# Nanobody swaps against a Micromonosporaceae protein

An arginine on a β-strand, with tyrosines close by, offers a binder both a positive charge and hydrogen-bond donors. It belongs to the target, a bacteriocin-type signal sequence-containing protein from Micromonosporaceae, possibly shown here as a single domain. All structures and effects on binding are computed, with outcomes drawn from an interface score rather than an experiment.

Target sequence: MTKMMTRVGDAVLAKVLGREEAGACVPENGQACGCVASNGYCSGGYYFRYYRQGYYNCYGSCVTSTSRSICYTKKVGVC

Starting nanobody: QVKLEESGGGLVQAGGSLRLSCAASGSISSINTMGWFRQAPGKEREFVADIDLGNGNTYYADSVKGRFTIYRDNYKNTVYLQMNSLKPEDTAVYYCNAESRNGREDYWGQGTQVTVSS

Computed backbone of the complex, before any changes:
């Protein structure tokens, strides 16, 4: 049985499977990273920017979502 | 520190179009949101549009919805405001805004004048 070179085989397998590097998560994935700015909304004639609890995603970016608790809001202007 | 530089303002007739640009430079990895505000003489600074740089979500003031489009260039750290069907009430100084991920640092450009004549 012919053995393939491990490092060449690993590189080929990664390309065949596609996004294995893109699918691998950094060690911080899921850890809290404080409050994160998100899109604002107009309310009562003012534009408020929302800040929600953040977490690190698979790529190490600090992100949030609308399902996360609001940390605070900041009035930035009128609507 | 982040520096914002607006361009693209000018004088245009009603019904016309302009595209504003806002280029961010400096410590840009900490920026999570960019947007546009405008201020006419004697008025408070008014929200126009913003974009979340992480997920691409946009939000527009009702007064510009359907006429203005905010979008970004992923390769240049630049955000654009395409302004169509301009009206005299769109006349203002347009300011680019950027906000850090944690909201503790706000950055504002020096503004670019947009004048819409009848």
């Amino acid at each position: 049985m012919t053995k393939m070179m491990t490092r060449v085989g690993d590189a080929v397998l990664a390309k065949v499977l596609g996004r294995e590097e893109a699918g691998a998560c950094v060690p911080e994935n899921g850890q809290a990273c404080g409050c994160v700015a998100s899109n604002g909304y107009c309310s009562g004639g003012y534009y408020f920017r929302y800040y929600r609890q953040g977490y690190y995603n698979c790529y190490g970016s600090c992100v949030t979502s609308t399902s996360r608790s609001i940390c605070y809001t900041k009035k930035v202007g009128v609507c | 520190q982040v520096k914002l530089e607006e361009s693209g303002g000018g004088l245009v007739q009603a019904g016309g179009s302009l595209r504003l640009s806002c280029a961010a430079s400096g410590s840009i990895s900490s920026i999570n949101t960019m947007g546009w505000f405008r201020q006419a003489p004697g008025k408070e600074r008014e929200f126009v549009a913003d974009i979340d740089l992480g997920n691409g979500n946009t939000y527009y003031a009702d007064s510009v919805k359907g006429r203005f489009t905010i979008y970004r260039d992923n390769y240049k750290n630049t955000v654009y405001l395409q302004m169509n069907s301009l009206k005299p009430e769109d006349t203002a100084v347009y300011y680019c805004n950027a906000e850090s991920r944690n909201g503790r640092e706000d950055y504002w450009g020096q503004g670019t004048q947009v004048t819409v004549s009848s």

Numbering is sequential along each chain, not by an antibody scheme. At the start, the binder's Asn97 and Glu99 meet that arginine, target Arg49, while its framework lies against target Tyr47, Val76 and Val78. Every swap is made in the binder, and each mutant is compared with the parent sequence, the best design so far.

## Asp50Leu/Tyr59Ile

What happens when two CDR2 residues become aliphatic?

Prediction: The mutant is inferior by the score. In the parent, Asp50 hydrogen-bonds to target Asn39 and Tyr47, while Tyr59 rests against target Gly40, Tyr41 and Tyr47 and bonds to the Cys42 backbone. Neither replacement has a hydrogen-bonding side chain, but the mutant cannot be placed reliably and neither swap can be blamed alone.

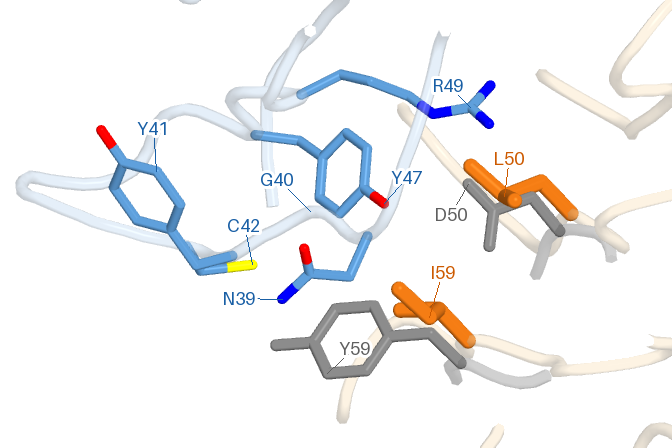
Asp50Leu/Tyr59Ile near target Asn39, Tyr41, Cys42 and Tyr47, with old side chains gray, new ones orange and target residues blue. The close-ups each come from a single predicted structure, whose polar contacts are dashed; the text follows the consensus of the predictions, so the two can differ.

## Thr33Lys

How does lysine fare at this CDR1 position?

Prediction: The modelled interaction gets weaker. Thr33 only grazes target Ala37, Ser38 and Arg49. A long, positive side chain might crowd that space or repel Arg49, though no dependable pose emerges to show it.

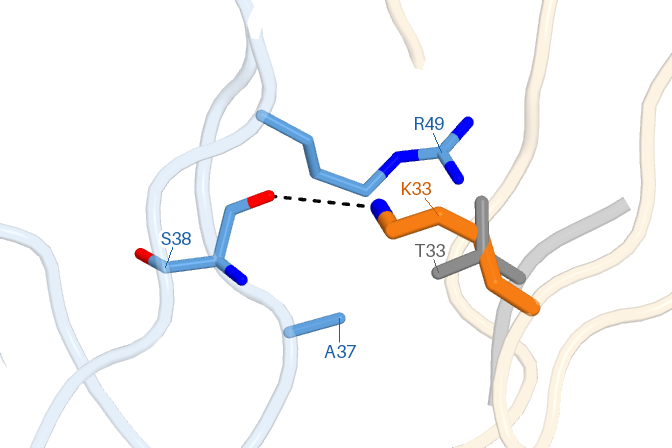
Thr33Lys near target Ala37, Ser38 and Arg49.

## Asp50Arg

What does reversing the charge at position 50 do?

Prediction: Binding is less likely, by the model. Arginine cannot accept hydrogen bonds as Asp50 can from target Asn39 and Tyr47, and it brings positive charge near target Arg49. Either could matter, but the mutant's placement is uncertain.

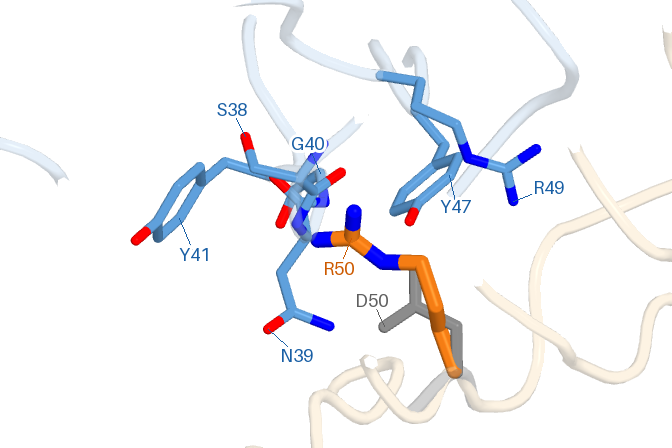
Asp50Arg laid onto the parent's pose, near target Asn39, Tyr47 and Arg49.

## Ile51Ser

What if this CDR2 residue becomes small and polar?

Prediction: Predicted binding is essentially unchanged, so the parent stays. Isoleucine and serine both just brush target Asn39. The binder's Asp50 loses its hydrogen bond to that residue at no evident cost, suggesting that this bond is dispensable.

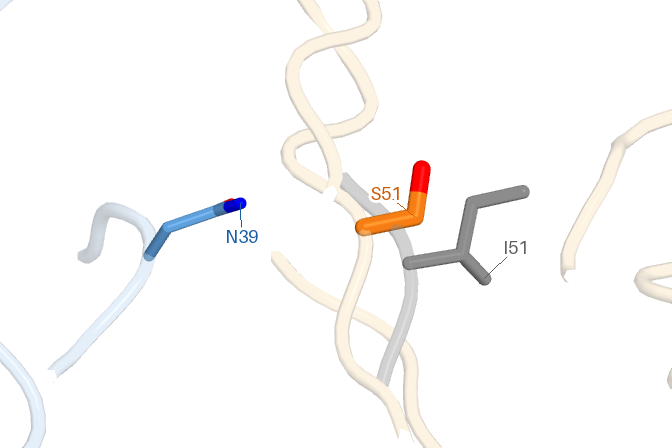
Ile51Ser beside target Asn39.

## Asn32Leu/Asp50Ser

How do leucine in CDR1 and serine in CDR2 do together?

Prediction: Predicted binding is weaker. The swaps remove the Asn32 amide, which bonds to the backbone of target Ala37, and the Asp50 carboxylate, which bonds to target Asn39 and Tyr47. The model settles on no trustworthy arrangement, and the two effects cannot be separated.

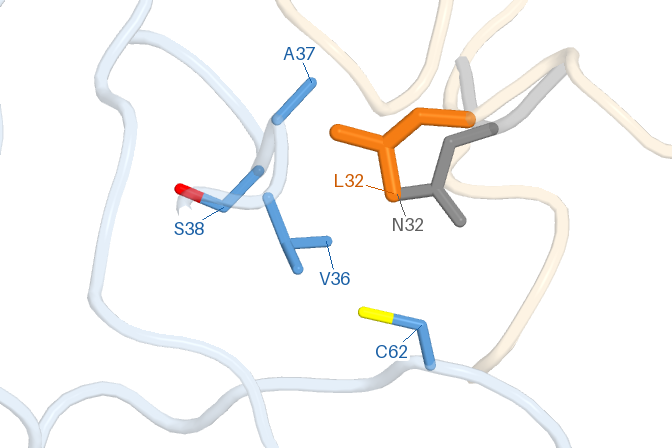
Asn32Leu laid onto the parent's pose, near target Val36, Ala37, Ser38 and Cys62.

## Asn97Lys

What follows from placing lysine at the base of CDR3?

Prediction: This mutant scores as inferior to the parent. Asn97 hydrogen-bonds to target Arg49, whereas lysine would offer a like charge and no acceptor. That explanation is an inference, since the mutant has no reliable pose.

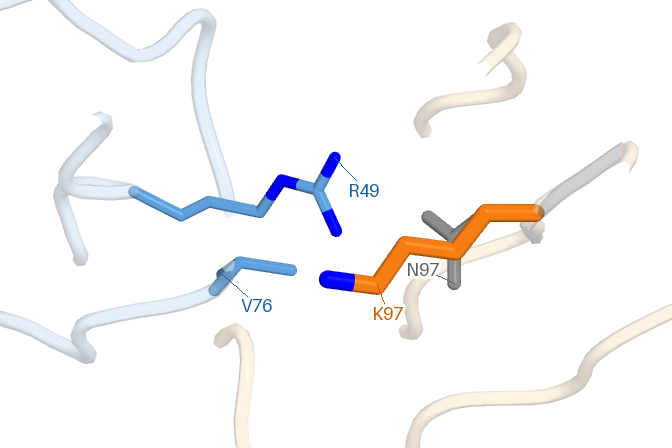
Asn97Lys laid onto the parent's pose, near target Arg49 and Val76.

## Asn32Tyr

What does an aromatic ring do at position 32?

Prediction: Predicted binding is much stronger. In place of the asparagine's bond to the target Ala37 backbone, Tyr32 lies against target Val36 and hydrogen-bonds to the Cys62 backbone. The binder's Arg101 also gains a bond to the backbone of target Cys33. Tyrosine probably suits this spot because it covers a nonpolar side chain while reaching a polar partner. This mutant becomes the parent.

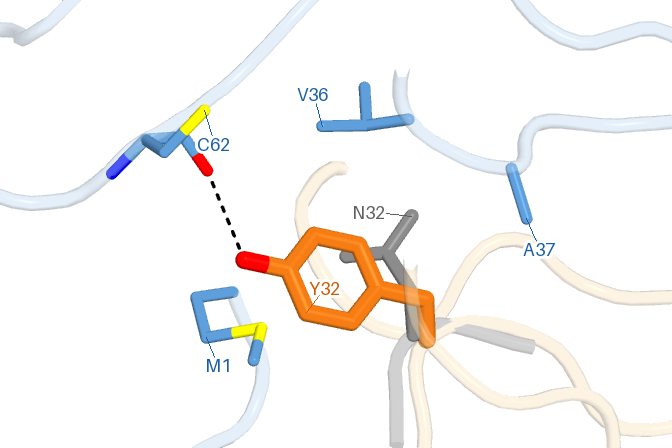
Asn32Tyr near target Val36, Ala37 and Cys62.

## Gly103Lys

How does the complex respond to lysine within the CDR3 loop?

Prediction: The modelled interaction gets far weaker. Gly103 makes a backbone hydrogen bond to target Lys74, but Lys103 holds no lasting contact. The pose shifts, the binder's Thr33 leaves target Ala37 and Ser38, and Arg101 loses its bond to target Cys33. The loop may need glycine's small size or backbone freedom.

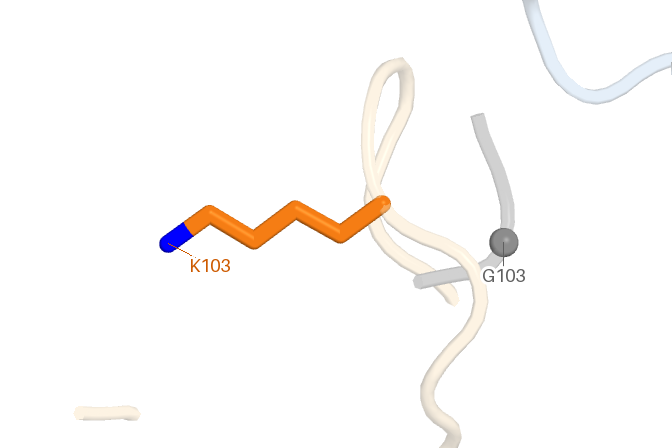
Gly103Lys with the old binder laid onto the new pose and no target residue close enough to draw.

## Gly103Leu

Does an uncharged side chain behave differently there?

Prediction: This mutant, too, is far inferior by the score. The bond to target Lys74 goes and the binder moves. Its Tyr59 gains contact with target Tyr47, but Tyr32 parts from target Val36 and Cys62. Since leucine is neutral, charge alone is unlikely to explain this position's sensitivity.

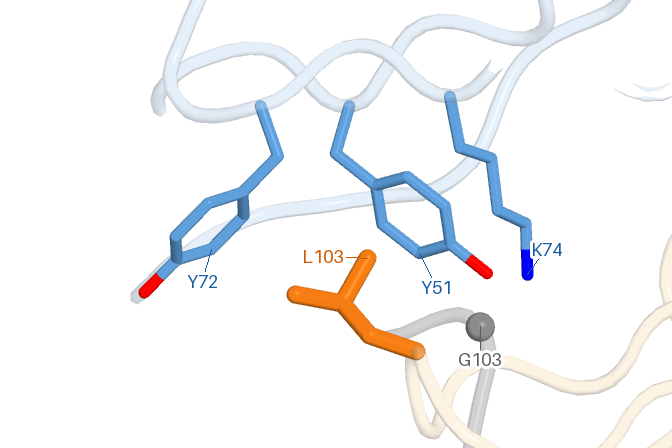
Gly103Leu near target Tyr51, Tyr72 and Lys74.

## Asp52Asn

What comes of turning this CDR2 acid into an amide?

Prediction: Predicted binding is improved. Asp52 only skims target Ala37, Ser38 and Asn39, whereas Asn52 hydrogen-bonds to the Ala37 backbone, plausibly because an amide can donate to a carbonyl. The binder's Asp50 gains a salt bridge with target Arg49, Asn57 a bond to target Asn39, and Tyr59 contact with target Tyr47, although Thr33 and Phe37 lose some packing. The swap joins Tyr32 in the parent sequence.

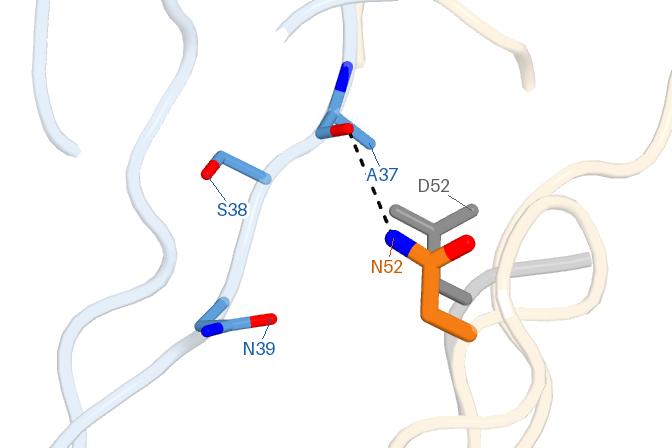
Asp52Asn near target Ala37, Ser38 and Asn39.

## Asp50Arg with Tyr32 and Asn52

How does this charge reversal fare in the current parent?

Prediction: By the model, the mutant is much less likely to bind. Asp50 bonds to target Tyr47 and forms a salt bridge with Arg49. Arg50 finds the backbone of target Ser38 but presses its positive charge against Arg49, and the binder's Asn52 and Asn57 lose their hydrogen bonds. Trading attraction for repulsion is the likely cost.

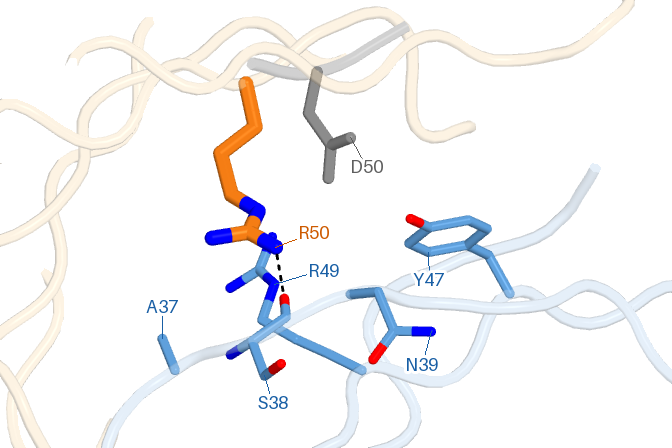
Asp50Arg near target Ser38, Asn39, Tyr47 and Arg49.

## Asn97Tyr

What is the effect of a larger polar residue at position 97?

Prediction: Predicted binding is reduced. Tyr97 keeps the hydrogen bond to target Arg49 and adds contact with target Val76. However, the binder's Arg45 loses its backbone bond to target Val78, Asn57 its bond to target Asn39, and Glu99 its packing against Arg49. The ring's bulk seems to unsettle the wider interface.

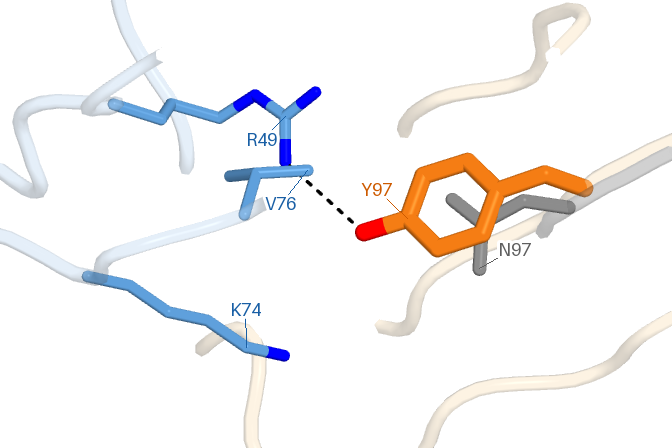
Asn97Tyr near target Arg49, Lys74 and Val76.

## Asn97Leu

And what of leucine, which is closer to asparagine in size?

Prediction: Predicted binding is far weaker. Leu97 cannot hydrogen-bond to target Arg49 and hardly reaches target Val76. The binder's Thr33 gains contact with Arg49, but Glu46, Asn57 and Glu99 each lose an interaction. Together, the lysine, tyrosine and leucine mutants suggest that this position needs a compact hydrogen-bond acceptor.

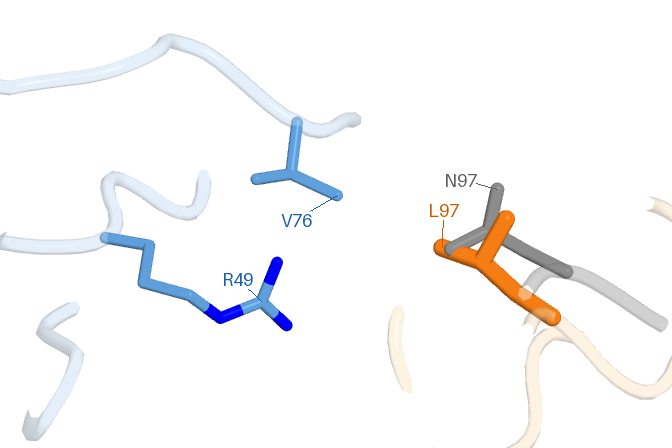
Asn97Leu near target Arg49 and Val76.

## Ile28Thr/Gly54Arg

What results from threonine in CDR1 together with arginine in CDR2?

Prediction: The mutant is superior by the score. Neither position touches the target consistently, before or after, so contacts do not explain the gain, and neither swap can be credited alone. Both are carried into the parent sequence.

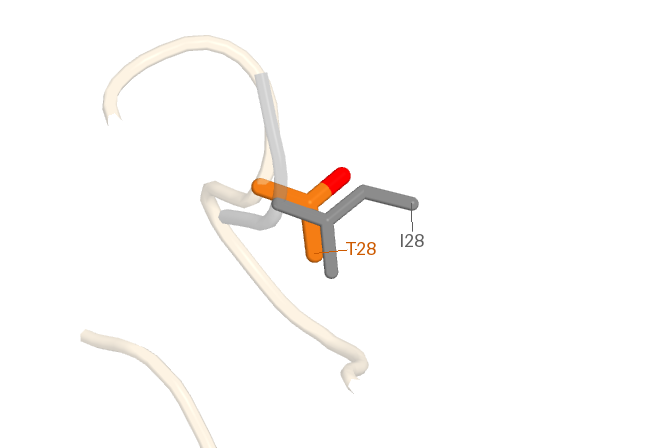
Ile28Thr, with no target residue near enough to draw.

## Gly103Leu with Thr28 and Arg54

How does Leu103 fare in this updated parent?

Prediction: Binding is far less likely, according to the model. The backbone bond from Gly103 to target Lys74 disappears, leucine finds no stable partner, and the binder adopts a different pose. The apparent need for glycine persists in this background.

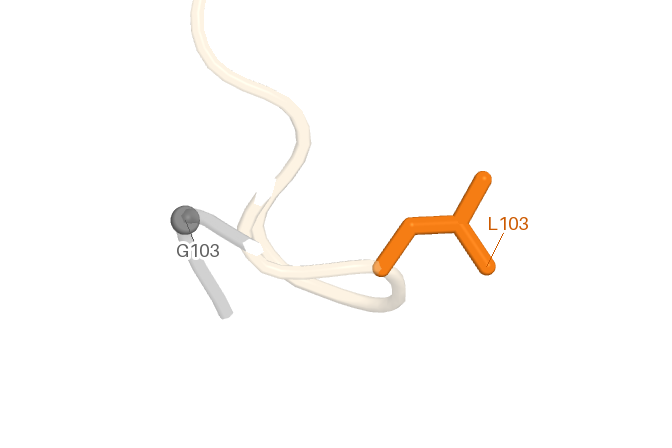
Gly103Leu with the old binder laid onto the new pose and no target residue within drawing range.

## Glu99Leu

What happens when this CDR3 acid becomes hydrophobic?

Prediction: The modelled interaction gets much weaker. Glu99 forms salt bridges with target Arg49 and Lys74 and a hydrogen bond to target Tyr51. Leu99 merely rests against target Ala37 and Arg49. The binder's Asp50 also loses its salt bridge, and Tyr32 its bond to target Cys62. New framework contacts evidently fail to replace a carboxylate serving three partners.

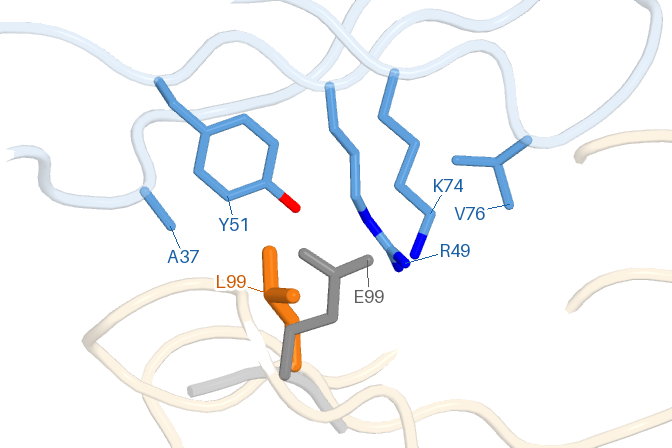
Glu99Leu near target Ala37, Arg49, Tyr51 and Lys74.

## Arg101Lys/Gly103Asn

How do these two CDR3 swaps fare together?

Prediction: Predicted binding is greatly reduced. Arg101 lies along target Val36 and Cys62 and bonds to the Cys33 and Ala37 backbones, while Gly103 bonds to target Lys74. The mutant has no credible pose. Losing glycine could be enough, judging by the other swaps at 103, so the effect of Lys101 remains unknown.

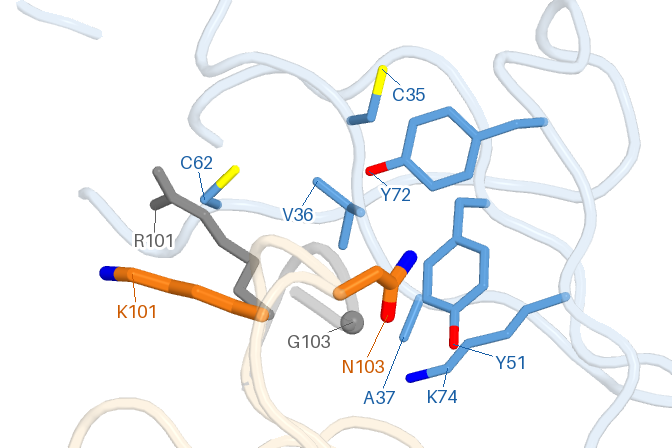
Arg101Lys/Gly103Asn laid onto the parent's pose, near target Val36, Ala37, Cys62 and Lys74.

## The resulting design

The best design overall is Ile28Thr/Asn32Tyr/Asp52Asn/Gly54Arg. Its predicted binding is far stronger than the starting nanobody's, and its interface is modelled with confidence.

Final sequence: QVKLEESGGGLVQAGGSLRLSCAASGSTSSIYTMGWFRQAPGKEREFVADINLRNGNTYYADSVKGRFTIYRDNYKNTVYLQMNSLKPEDTAVYYCNAESRNGREDYWGQGTQVTVSS

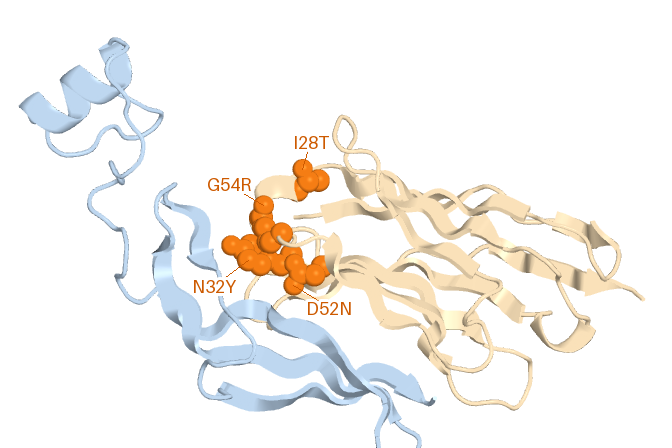
The whole final complex, with the target pale blue, the binder pale orange and side chains that differ from the start as orange spheres.

## What this target wants from a binder

Around target Arg49 and Lys74, the predictions favor acids and compact acceptors: the binder's Asp50, Glu99 and Asn97. Asp106 adds a salt bridge to Lys74, though it is never varied.

At binder position 32 they favor tyrosine, which joins Arg101 against target Val36 and Cys62. At 52 they prefer asparagine to aspartate, although its bond to target Ala37 is not among the final contacts. At 103 they favor glycine, which bonds to target Lys74 through its backbone. Thr28 and Arg54 are favored as a pair, for reasons the contacts leave open.

The binder's Phe37, Phe47 and Tyr59 supply aromatic packing across target Tyr41, Tyr47, Val76 and Cys79, and framework residues 44 to 47 run along target Val78. These contacts appear in the final model but are not tested individually.

The predictions argue against positive charge at binder positions 33, 50 and 97, all near target Arg49, against leucine at 97 or 99, against a bulky ring at 97, and against replacing Gly103.